The target, a bacterial DNA-binding transcriptional regulator of the MarR family: MSTKSEAIAGIVDNLQRIIQVVNEQSKISERETGLTGPQQWAIKAIAEAEPVMVSELARRMHLHPATIGGILDRLETRGLITRTRSLEDRRVVHVDLTSQGKLYETNSPEVVHRLLKARLEDLYQEEIDRIALALKGLAKILGASENNTKPINPLDDNVRRRATDDGSDS

The starting design, a 71-residue minibinder: SAAEELLREIRELAADHLSRYRSMVDDMRPDDDDDDDEDAEAVREDIERMGRFLLFIFQFQLFGILRRYQQ

Predicted complex (target, then binder):
Amino acid sequence: MSTKSEAIAGIVDNLQRIIQVVNEQSKISERETGLTGPQQWAIKAIAEAEPVMVSELARRMHLHPATIGGILDRLETRGLITRTRSLEDRRVVHVDLTSQGKLYETNSPEVVHRLLKARLEDLYQEEIDRIALALKGLAKILGASENNTKPINPLDDNVRRRATDDGSDS
Amino acid sequence: SAAEELLREIRELAADHLSRYRSMVDDMRPDDDDDDDEDAEAVREDIERMGRFLLFIFQFQLFGILRRYQQ
Repeated sequence: MSTKSEAIAGIVDNLQRIIQVVNEQSKISERETGLTGPQQWAIKAIAEAEPVMVSELARRMHLHPATIGGILDRLETRGLITRTRSLEDRRVVHVDLTSQGKLYETNSPEVVHRLLKARLEDLYQEEIDRIALALKGLAKILGASENNTKPINPLDDNVRRRATDDGSDS
Repeated sequence: SAAEELLREIRELAADHLSRYRSMVDDMRPDDDDDDDEDAEAVREDIERMGRFLLFIFQFQLFGILRRYQQ
């Protein structure tokens, strides 16, 4: 990296390569499973927290509960989840994966995710810390932090101003 | 030709984007016959927000294609 401009170009290029790999894997997964991207996203989110309240799932996915309801309807029709209303509080609905849903999640065609974890395990802690810090900084720049749900608009003055000075290690 | 290949890549990217957008809308849209006004507005807002994000991703990928063909 001989200049700031060359380093920025490298970051953008690497991000495009990553997005292409993720997008290609998503297309393969959709073809093989018949599940859409949002459906697969929900299955992963449920697997991480099951049994999970619908309200909590909505919060984790950054969607309104009504929006989640539609996605869950599709998954339930396919036999991949169950919804159970709490006997103690009828306003609470819990979501669990069925045996079929767990099989989908365990045998997920997200080969990239599993391969990435295996490759990261081969790295020293210092290398992991550098990657984690760099990705955390990039996520902030793109407005993808956990406290920011606003999508990035390339014509937005805030995006232009923020992209010129982040204080990150080159 | 390079121009024909460029147009083919752009057409495929746009088709993929539209397919993903339609799938997202279909997943997120509840049965409209049963919606109350407040829930319907919230769903519309979620669809619009995610649609803008998908559009940004499409524009980012399109820019990547154009950059490759200028090298």

The site includes a target helix carrying Gln16, Ile19, Asn23, Lys27 and Glu30, a patch around Thr36, Pro38 and Gln39, and a stretch from His62 to Arg74. The binder meets it with two helices joined by an acidic loop. All structures and changes in binding described here come from computer prediction, not from experiment. Each trial makes its substitutions in the running best binder, initially the starting design.

What follows from changing serine 23 to alanine, aspartate 27 to serine, aspartate 36 to serine and isoleucine 57 to glycine? In the first helix, Ser23 rests on target Thr36, while Asp27 hydrogen-bonds to target Thr36 and Gln39. Loop residue Asp36 has no lasting contact, and Ile57 in the second helix touches target Ile19.

Predicted binding is improved, and this becomes the running best. Ser27 keeps the Thr36 hydrogen bond, Ala23 and Gly57 only graze the target, and binder Met24 and Met28 now meet target Pro38. Smaller side chains may let the helices settle better, though no single substitution can be credited.

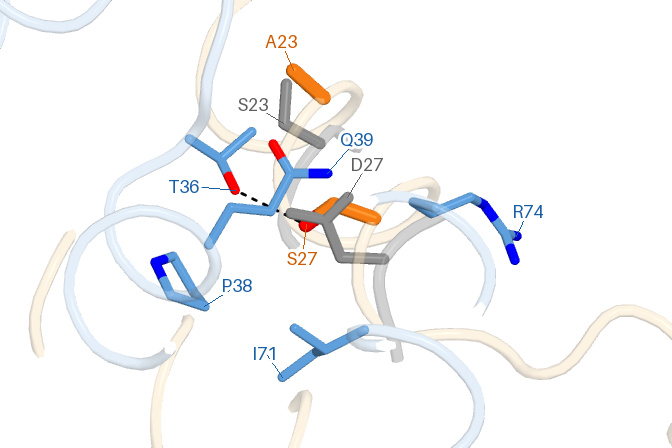
Aspartate 27 to serine and serine 23 to alanine, with old side chains gray, new ones orange, and target Thr36, Pro38 and Gln39 blue. In every panel, a dashed line is a polar contact in that particular model; only those that persist from model to model count as bonds in the text.

How does the binder take aspartate 16 to asparagine, serine 27 to asparagine, arginine 29 to tyrosine and valine 43 to alanine? Asp16 forms a salt bridge with target Lys27, Ser27 bonds to target Thr36, Arg29's backbone bonds to target Arg74, and Val43 lies against target Ala66 and Thr67.

It comes out far behind in the prediction. With no reliable placement on the target, there are no new contacts to explain why.

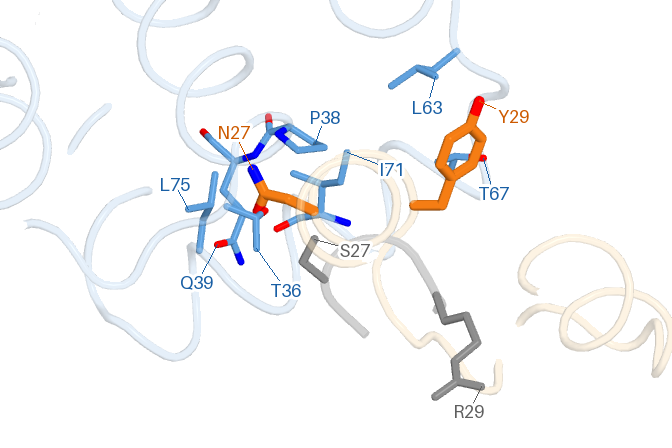
Serine 27 to asparagine and arginine 29 to tyrosine, overlaid on the earlier pose near target Thr36, Gln39 and Ile71.

What about arginine 20 to histidine, valine 43 to leucine and arginine 67 to serine? Arg20 bonds to target Ser26 and pairs with Glu30, Val43 touches target Ala66 and Thr67, and Arg67 pairs with target Asp13.

Predicted affinity is much lower, and the arrangement of the complex is uncertain. Histidine is shorter than arginine and mostly neutral, so losing the Glu30 salt bridge is one plausible cause.

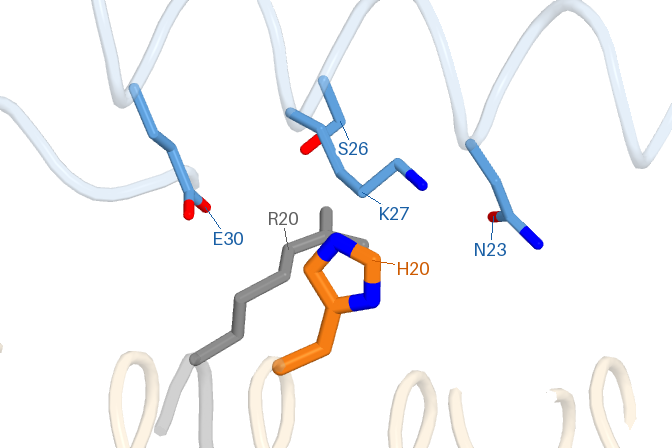
Arginine 20 to histidine beside target Asn23, Ser26, Lys27 and Glu30.

Where do aspartate 16 to tryptophan, proline 30 to tyrosine, phenylalanine 63 to leucine and arginine 67 to glutamine lead? Asp16 and Arg67 pair with target Lys27 and Asp13. Pro30 brushes target Ala66, Gly70 and Arg74, and Phe63 has no regular partner.

The set is predicted to diminish binding sharply, and no dependable complex emerges. Removing these charge pairs may contribute, as may loosening the loop by replacing its rigid proline.

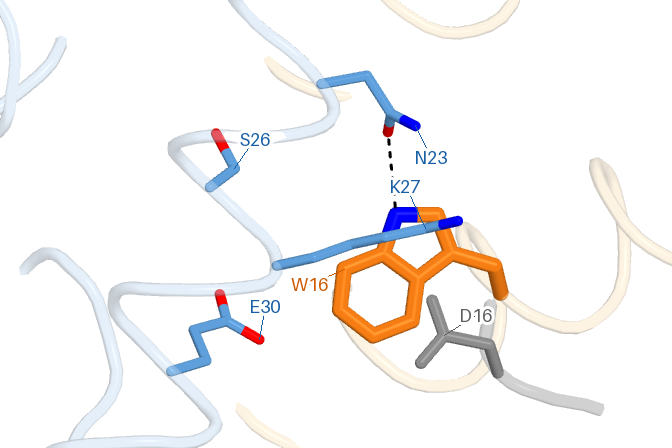
Aspartate 16 to tryptophan near target Asn23, Lys27 and Glu30.

And if aspartate 16 to tryptophan comes with methionine 24 to isoleucine, arginine 52 to tyrosine and glutamine 61 to serine? Asp16 pairs with target Lys27, Met24 covers target Pro38, Gln61 leans on target Asn23, and Arg52 makes no sustained contact.

This is a far poorer predicted binder, with no settled position. Branched isoleucine might fit Pro38 less well than flexible methionine, but the cause remains open.

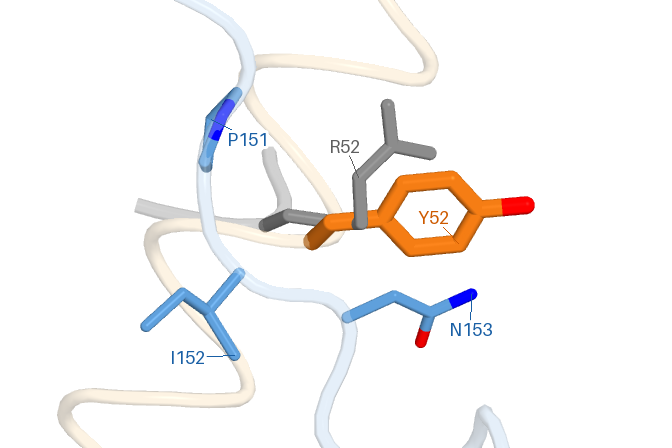
Arginine 52 to tyrosine with target Pro151, Ile152 and Asn153.

What happens with alanine 23 to serine, serine 27 to aspartate, arginine 29 to leucine and arginine 49 to lysine? Ala23 and Ser27 sit at target Thr36, Arg29's backbone bonds to target Arg74, and Arg49 bonds to the backbone of target His62.

Predicted binding is greatly reduced. Asp27 regains its bond to target Gln39 and Leu29 keeps the backbone bond, but Lys49 loses contact. The binder shifts, separating its Arg20 from target Glu30 and its Met24 and Met28 from target Pro38. Those losses probably outweigh the recovered bond.

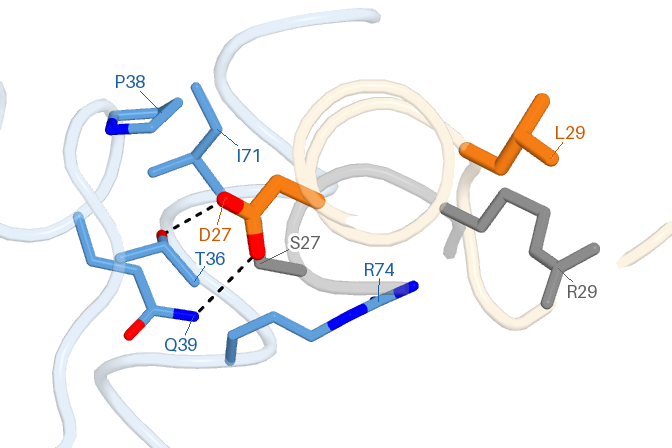
Serine 27 to aspartate and arginine 29 to leucine among target Thr36, Pro38, Gln39 and Arg74.

How does serine 27 to aspartate fare alongside arginine 29 to alanine, phenylalanine 56 to leucine and phenylalanine 63 to serine? Ser27 and Arg29 bond to target Thr36 and Arg74, Phe56 rests on target Ile19, and Phe63 is unengaged.

The variant comes out behind in the prediction. Asp27 again reaches target Gln39 and Ala29 retains the backbone bond, but Leu56 leaves Ile19 and binder Met28 leaves target Pro38. Added hydrogen bonding seems not to repay the lost nonpolar packing.

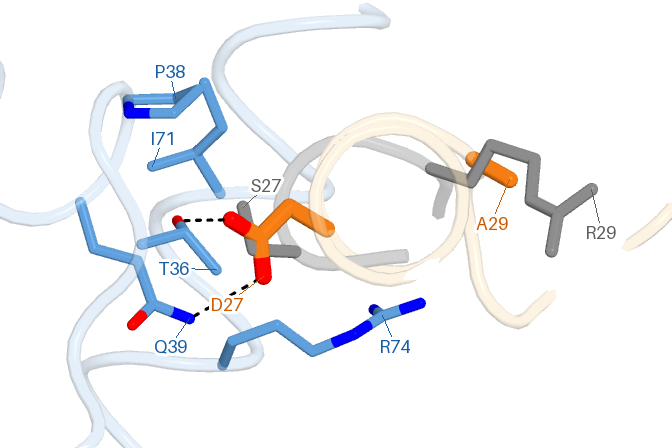
Serine 27 to aspartate and arginine 29 to alanine facing target Thr36, Gln39 and Arg74.

What is the effect of phenylalanine 56 to tryptophan, phenylalanine 60 to tyrosine and glutamine 61 to phenylalanine? In the second helix, both phenylalanines touch target Ile19, Phe60 also reaches target Leu15 and Gln16, and Gln61 meets target Asn23.

Predicted affinity is far lower. The binder moves: Trp56 has no stable contact, Tyr60 keeps Leu15 and Ile19 but loses Gln16, and Phe61 lies on target Gln20. The combined bulk may be too much for this surface.

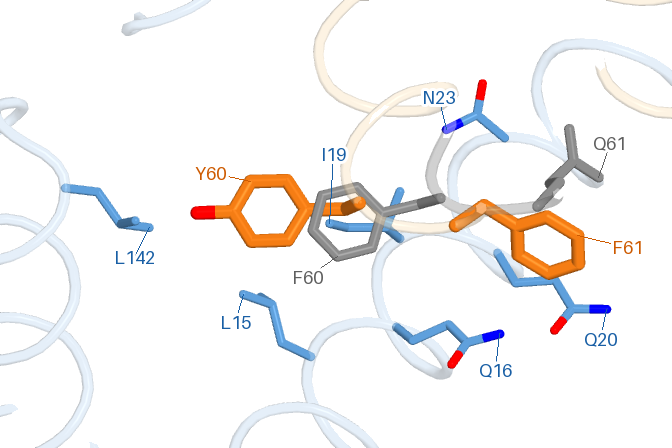
Phenylalanine 60 to tyrosine and glutamine 61 to phenylalanine along target Gln16, Ile19, Gln20 and Asn23.

What comes of aspartate 16 to glutamine, arginine 49 to tyrosine, glycine 57 to threonine and phenylalanine 60 to tryptophan? Asp16 pairs with target Lys27 and Arg49 bonds to target His62. Gly57 skims target Ile19, while Phe60 covers target Leu15, Gln16 and Ile19.

Predicted binding is essentially unchanged, and the running best stays. Gln16 of the binder hydrogen-bonds to target Lys27, Tyr49 finds target Pro154, Thr57 meets target Asn23, and Trp60 holds target Gln16 and Ile19. New contacts apparently offset those given up.

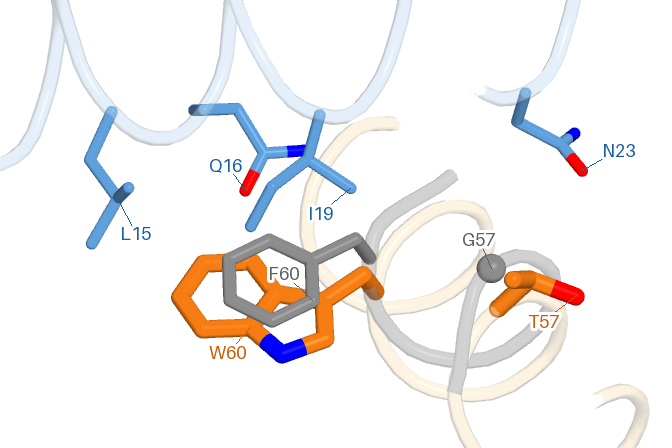
Phenylalanine 60 to tryptophan and glycine 57 to threonine against target Leu15, Gln16, Ile19 and Asn23.

How do leucine 7 to arginine, aspartate 26 to glutamate and glutamine 61 to glutamate play out? Leu7 has no regular target partner, Asp26 bonds to target Arg74 through its backbone, and Gln61 touches target Asn23.

Together they are predicted to boost binding, and all are carried forward. Glu26 adds a salt bridge to Arg74, while Glu61 hydrogen-bonds to Asn23 and pairs with target Lys27. Longer reach at 26 and new charge at 61 likely suit these basic residues, though their shares cannot be separated.

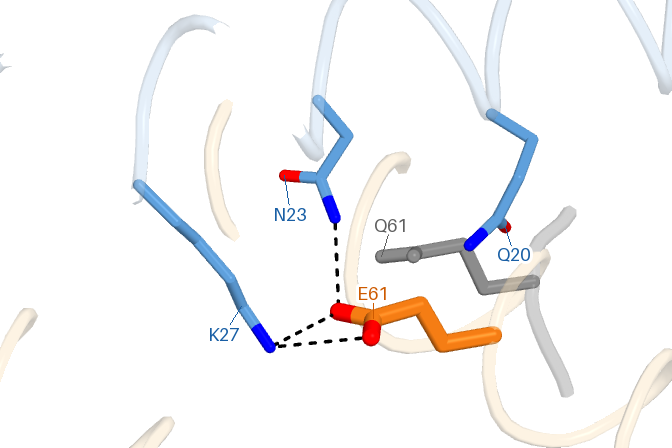
Glutamine 61 to glutamate beside target Gln20, Asn23 and Lys27.

What if the substitutions are aspartate 31 to leucine, phenylalanine 53 to glutamate, phenylalanine 60 to leucine and glutamate 61 to glutamine? Loop residue Asp31 pairs with target Arg74 but lies near the like-charged target Asp73. Phe53 has no lasting target contact, Phe60 covers target Gln16 and Ile19, and Glu61 links target Asn23 and Lys27.

The result is a poorer predicted binder. Leu31 rests on Asp73 and Arg74, Leu60 trades Gln16 for target Leu15, and Gln61 keeps the Asn23 bond without pairing with Lys27. The missing salt bridges are a likely cost.

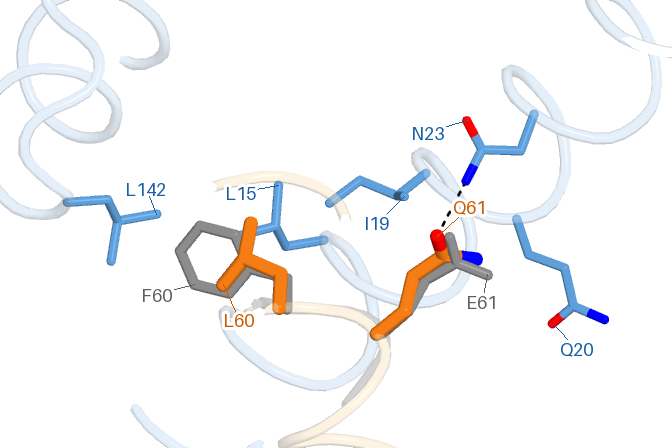
Glutamate 61 to glutamine and phenylalanine 60 to leucine near target Leu15, Ile19 and Asn23, with the old binder overlaid on the new pose.

Where does the design stand after aspartate 16 to histidine, aspartate 31 to isoleucine, methionine 50 to leucine and glutamate 61 to tryptophan? Asp16 and Glu61 both pair with target Lys27, Asp31 pairs with target Arg74, and Met50 lies against target Trp41.

It falls far behind in the prediction. His16 and Ile31 touch their old partners without salt bridges, Leu50 leaves Trp41, and Trp61 merely grazes target Gln20. Depriving Lys27 of its acidic partners probably matters.

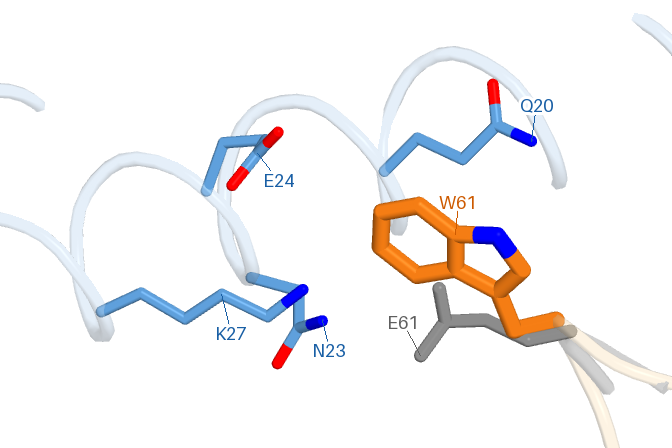
Glutamate 61 to tryptophan near target Gln20, Asn23 and Lys27, with the old binder overlaid on the new pose.

What do aspartate 16 to glutamine, aspartate 31 to histidine, arginine 49 to phenylalanine and methionine 50 to tyrosine bring? The old residues engage target Lys27, Arg74, His62 and Trp41, respectively.

Predicted binding is steeply reduced, and the binder cannot be placed with confidence. Glutamine at 16 and an aromatic at 49 were tolerated earlier, so suspicion falls on His31, Tyr50 or the combination.

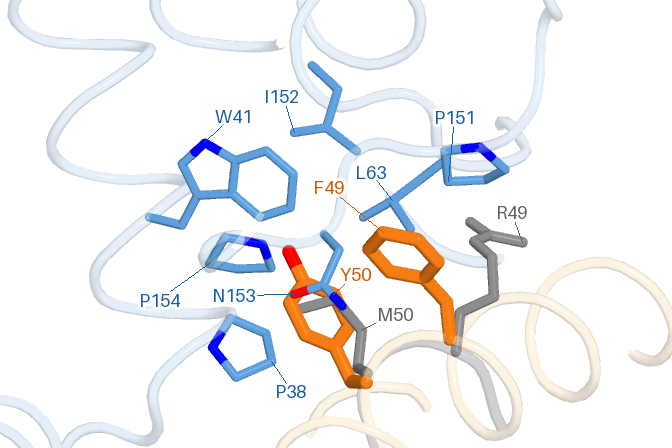
Methionine 50 to tyrosine and arginine 49 to phenylalanine, overlaid on the earlier pose near target Pro38, Trp41 and Pro154.

How about methionine 24 to phenylalanine, methionine 28 to isoleucine, aspartate 31 to leucine and glutamate 61 to aspartate? Both methionines touch target Pro38, and Met28 also reaches target Thr67 and Ile71. Asp31 pairs with target Arg74, and Glu61 engages target Asn23 and Lys27.

Predicted affinity is lower. Phe24 and Asp61 preserve their positions' contacts, but Ile28 loses Thr67, and Leu31 touches Arg74 without a salt bridge. Shorter reach at 28 or lost polarity at 31 could be responsible.

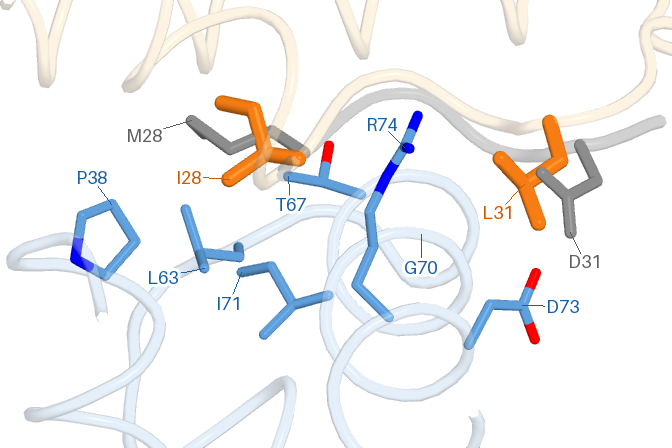
Methionine 28 to isoleucine and aspartate 31 to leucine among target Pro38, Thr67, Ile71, Asp73 and Arg74.

What results from aspartate 31 to serine, aspartate 35 to isoleucine, glutamate 45 to arginine and phenylalanine 63 to glutamine? Only Asp31 has a steady contact, pairing with target Arg74 while sitting close to target Asp73.

This variant comes out ahead in the prediction and becomes the running best. Ser31 hydrogen-bonds to Asp73, Gln63 brushes target Gln16, and Ile35 and Arg45 remain unengaged. Exchanging repulsion for a hydrogen bond plausibly outweighs the lost salt bridge, although the other substitutions may contribute.

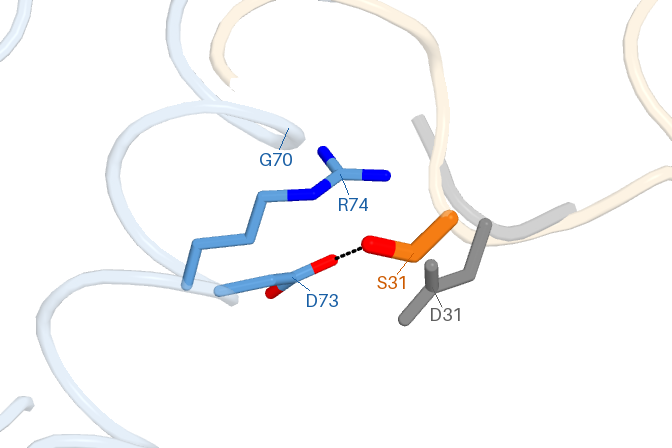
Aspartate 31 to serine beside target Gly70, Asp73 and Arg74.

How does the binder respond to methionine 28 to aspartate, arginine 29 to tryptophan and glutamate 61 to tyrosine? Met28 nestles among target Pro38, Thr67 and Ile71. Arg29 bonds through its backbone to target Arg74 despite their like charges, and Glu61 holds target Asn23 and Lys27.

It is a much poorer predicted binder, with no trustworthy docked arrangement. A charge in Met28's largely nonpolar niche is probably costly, as is removing the acid at 61.

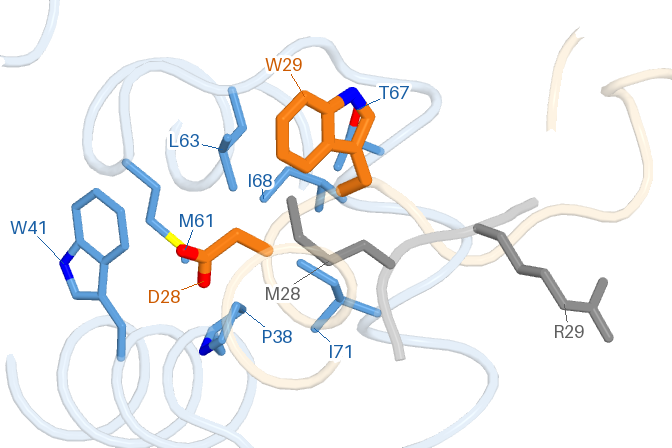
Methionine 28 to aspartate and arginine 29 to tryptophan, overlaid on the earlier pose near target Pro38, Thr67 and Ile71.

The overall best, a far better predicted binder than the start, combines the substitutions of the first, tenth and fifteenth trials: SAAEELRREIRELAADHLSRYRAMVESMRPSDDDISDEDAEAVRRDIERMGRFLLFGFQFELQGILRRYQQ

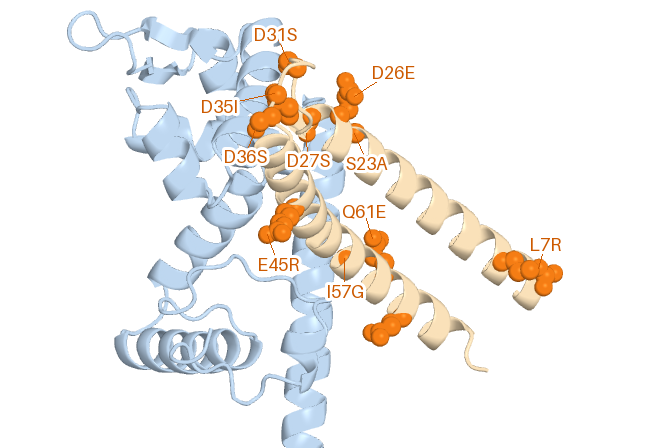
The final complex, with the target pale blue, the binder pale orange and side chains that differ from the start as orange spheres.

Because substitutions come in groups, preferences at single positions are inferences. The predictions favor matched charges: binder Asp16 and Glu61 around target Lys27, Glu26 at target Arg74, and Arg20 at target Glu30. They favor small hydroxyl side chains at binder positions 27 and 31, bonding to target Thr36 and Asp73.

For packing, they favor flexible methionines at 24 and 28 over target Pro38 and at 50 against target Trp41, with phenylalanines at 56 and 60 on target Ile19, though tryptophan at 60 is tolerated in one combination. Binder Val43, Asp46 and Arg49 hold the target's His62 to Thr67 stretch. The predictions disfavor sets that restore aspartate at 27, shorten or charge Met28, replace Arg29, make position 31 nonpolar or put an aromatic ring at 61.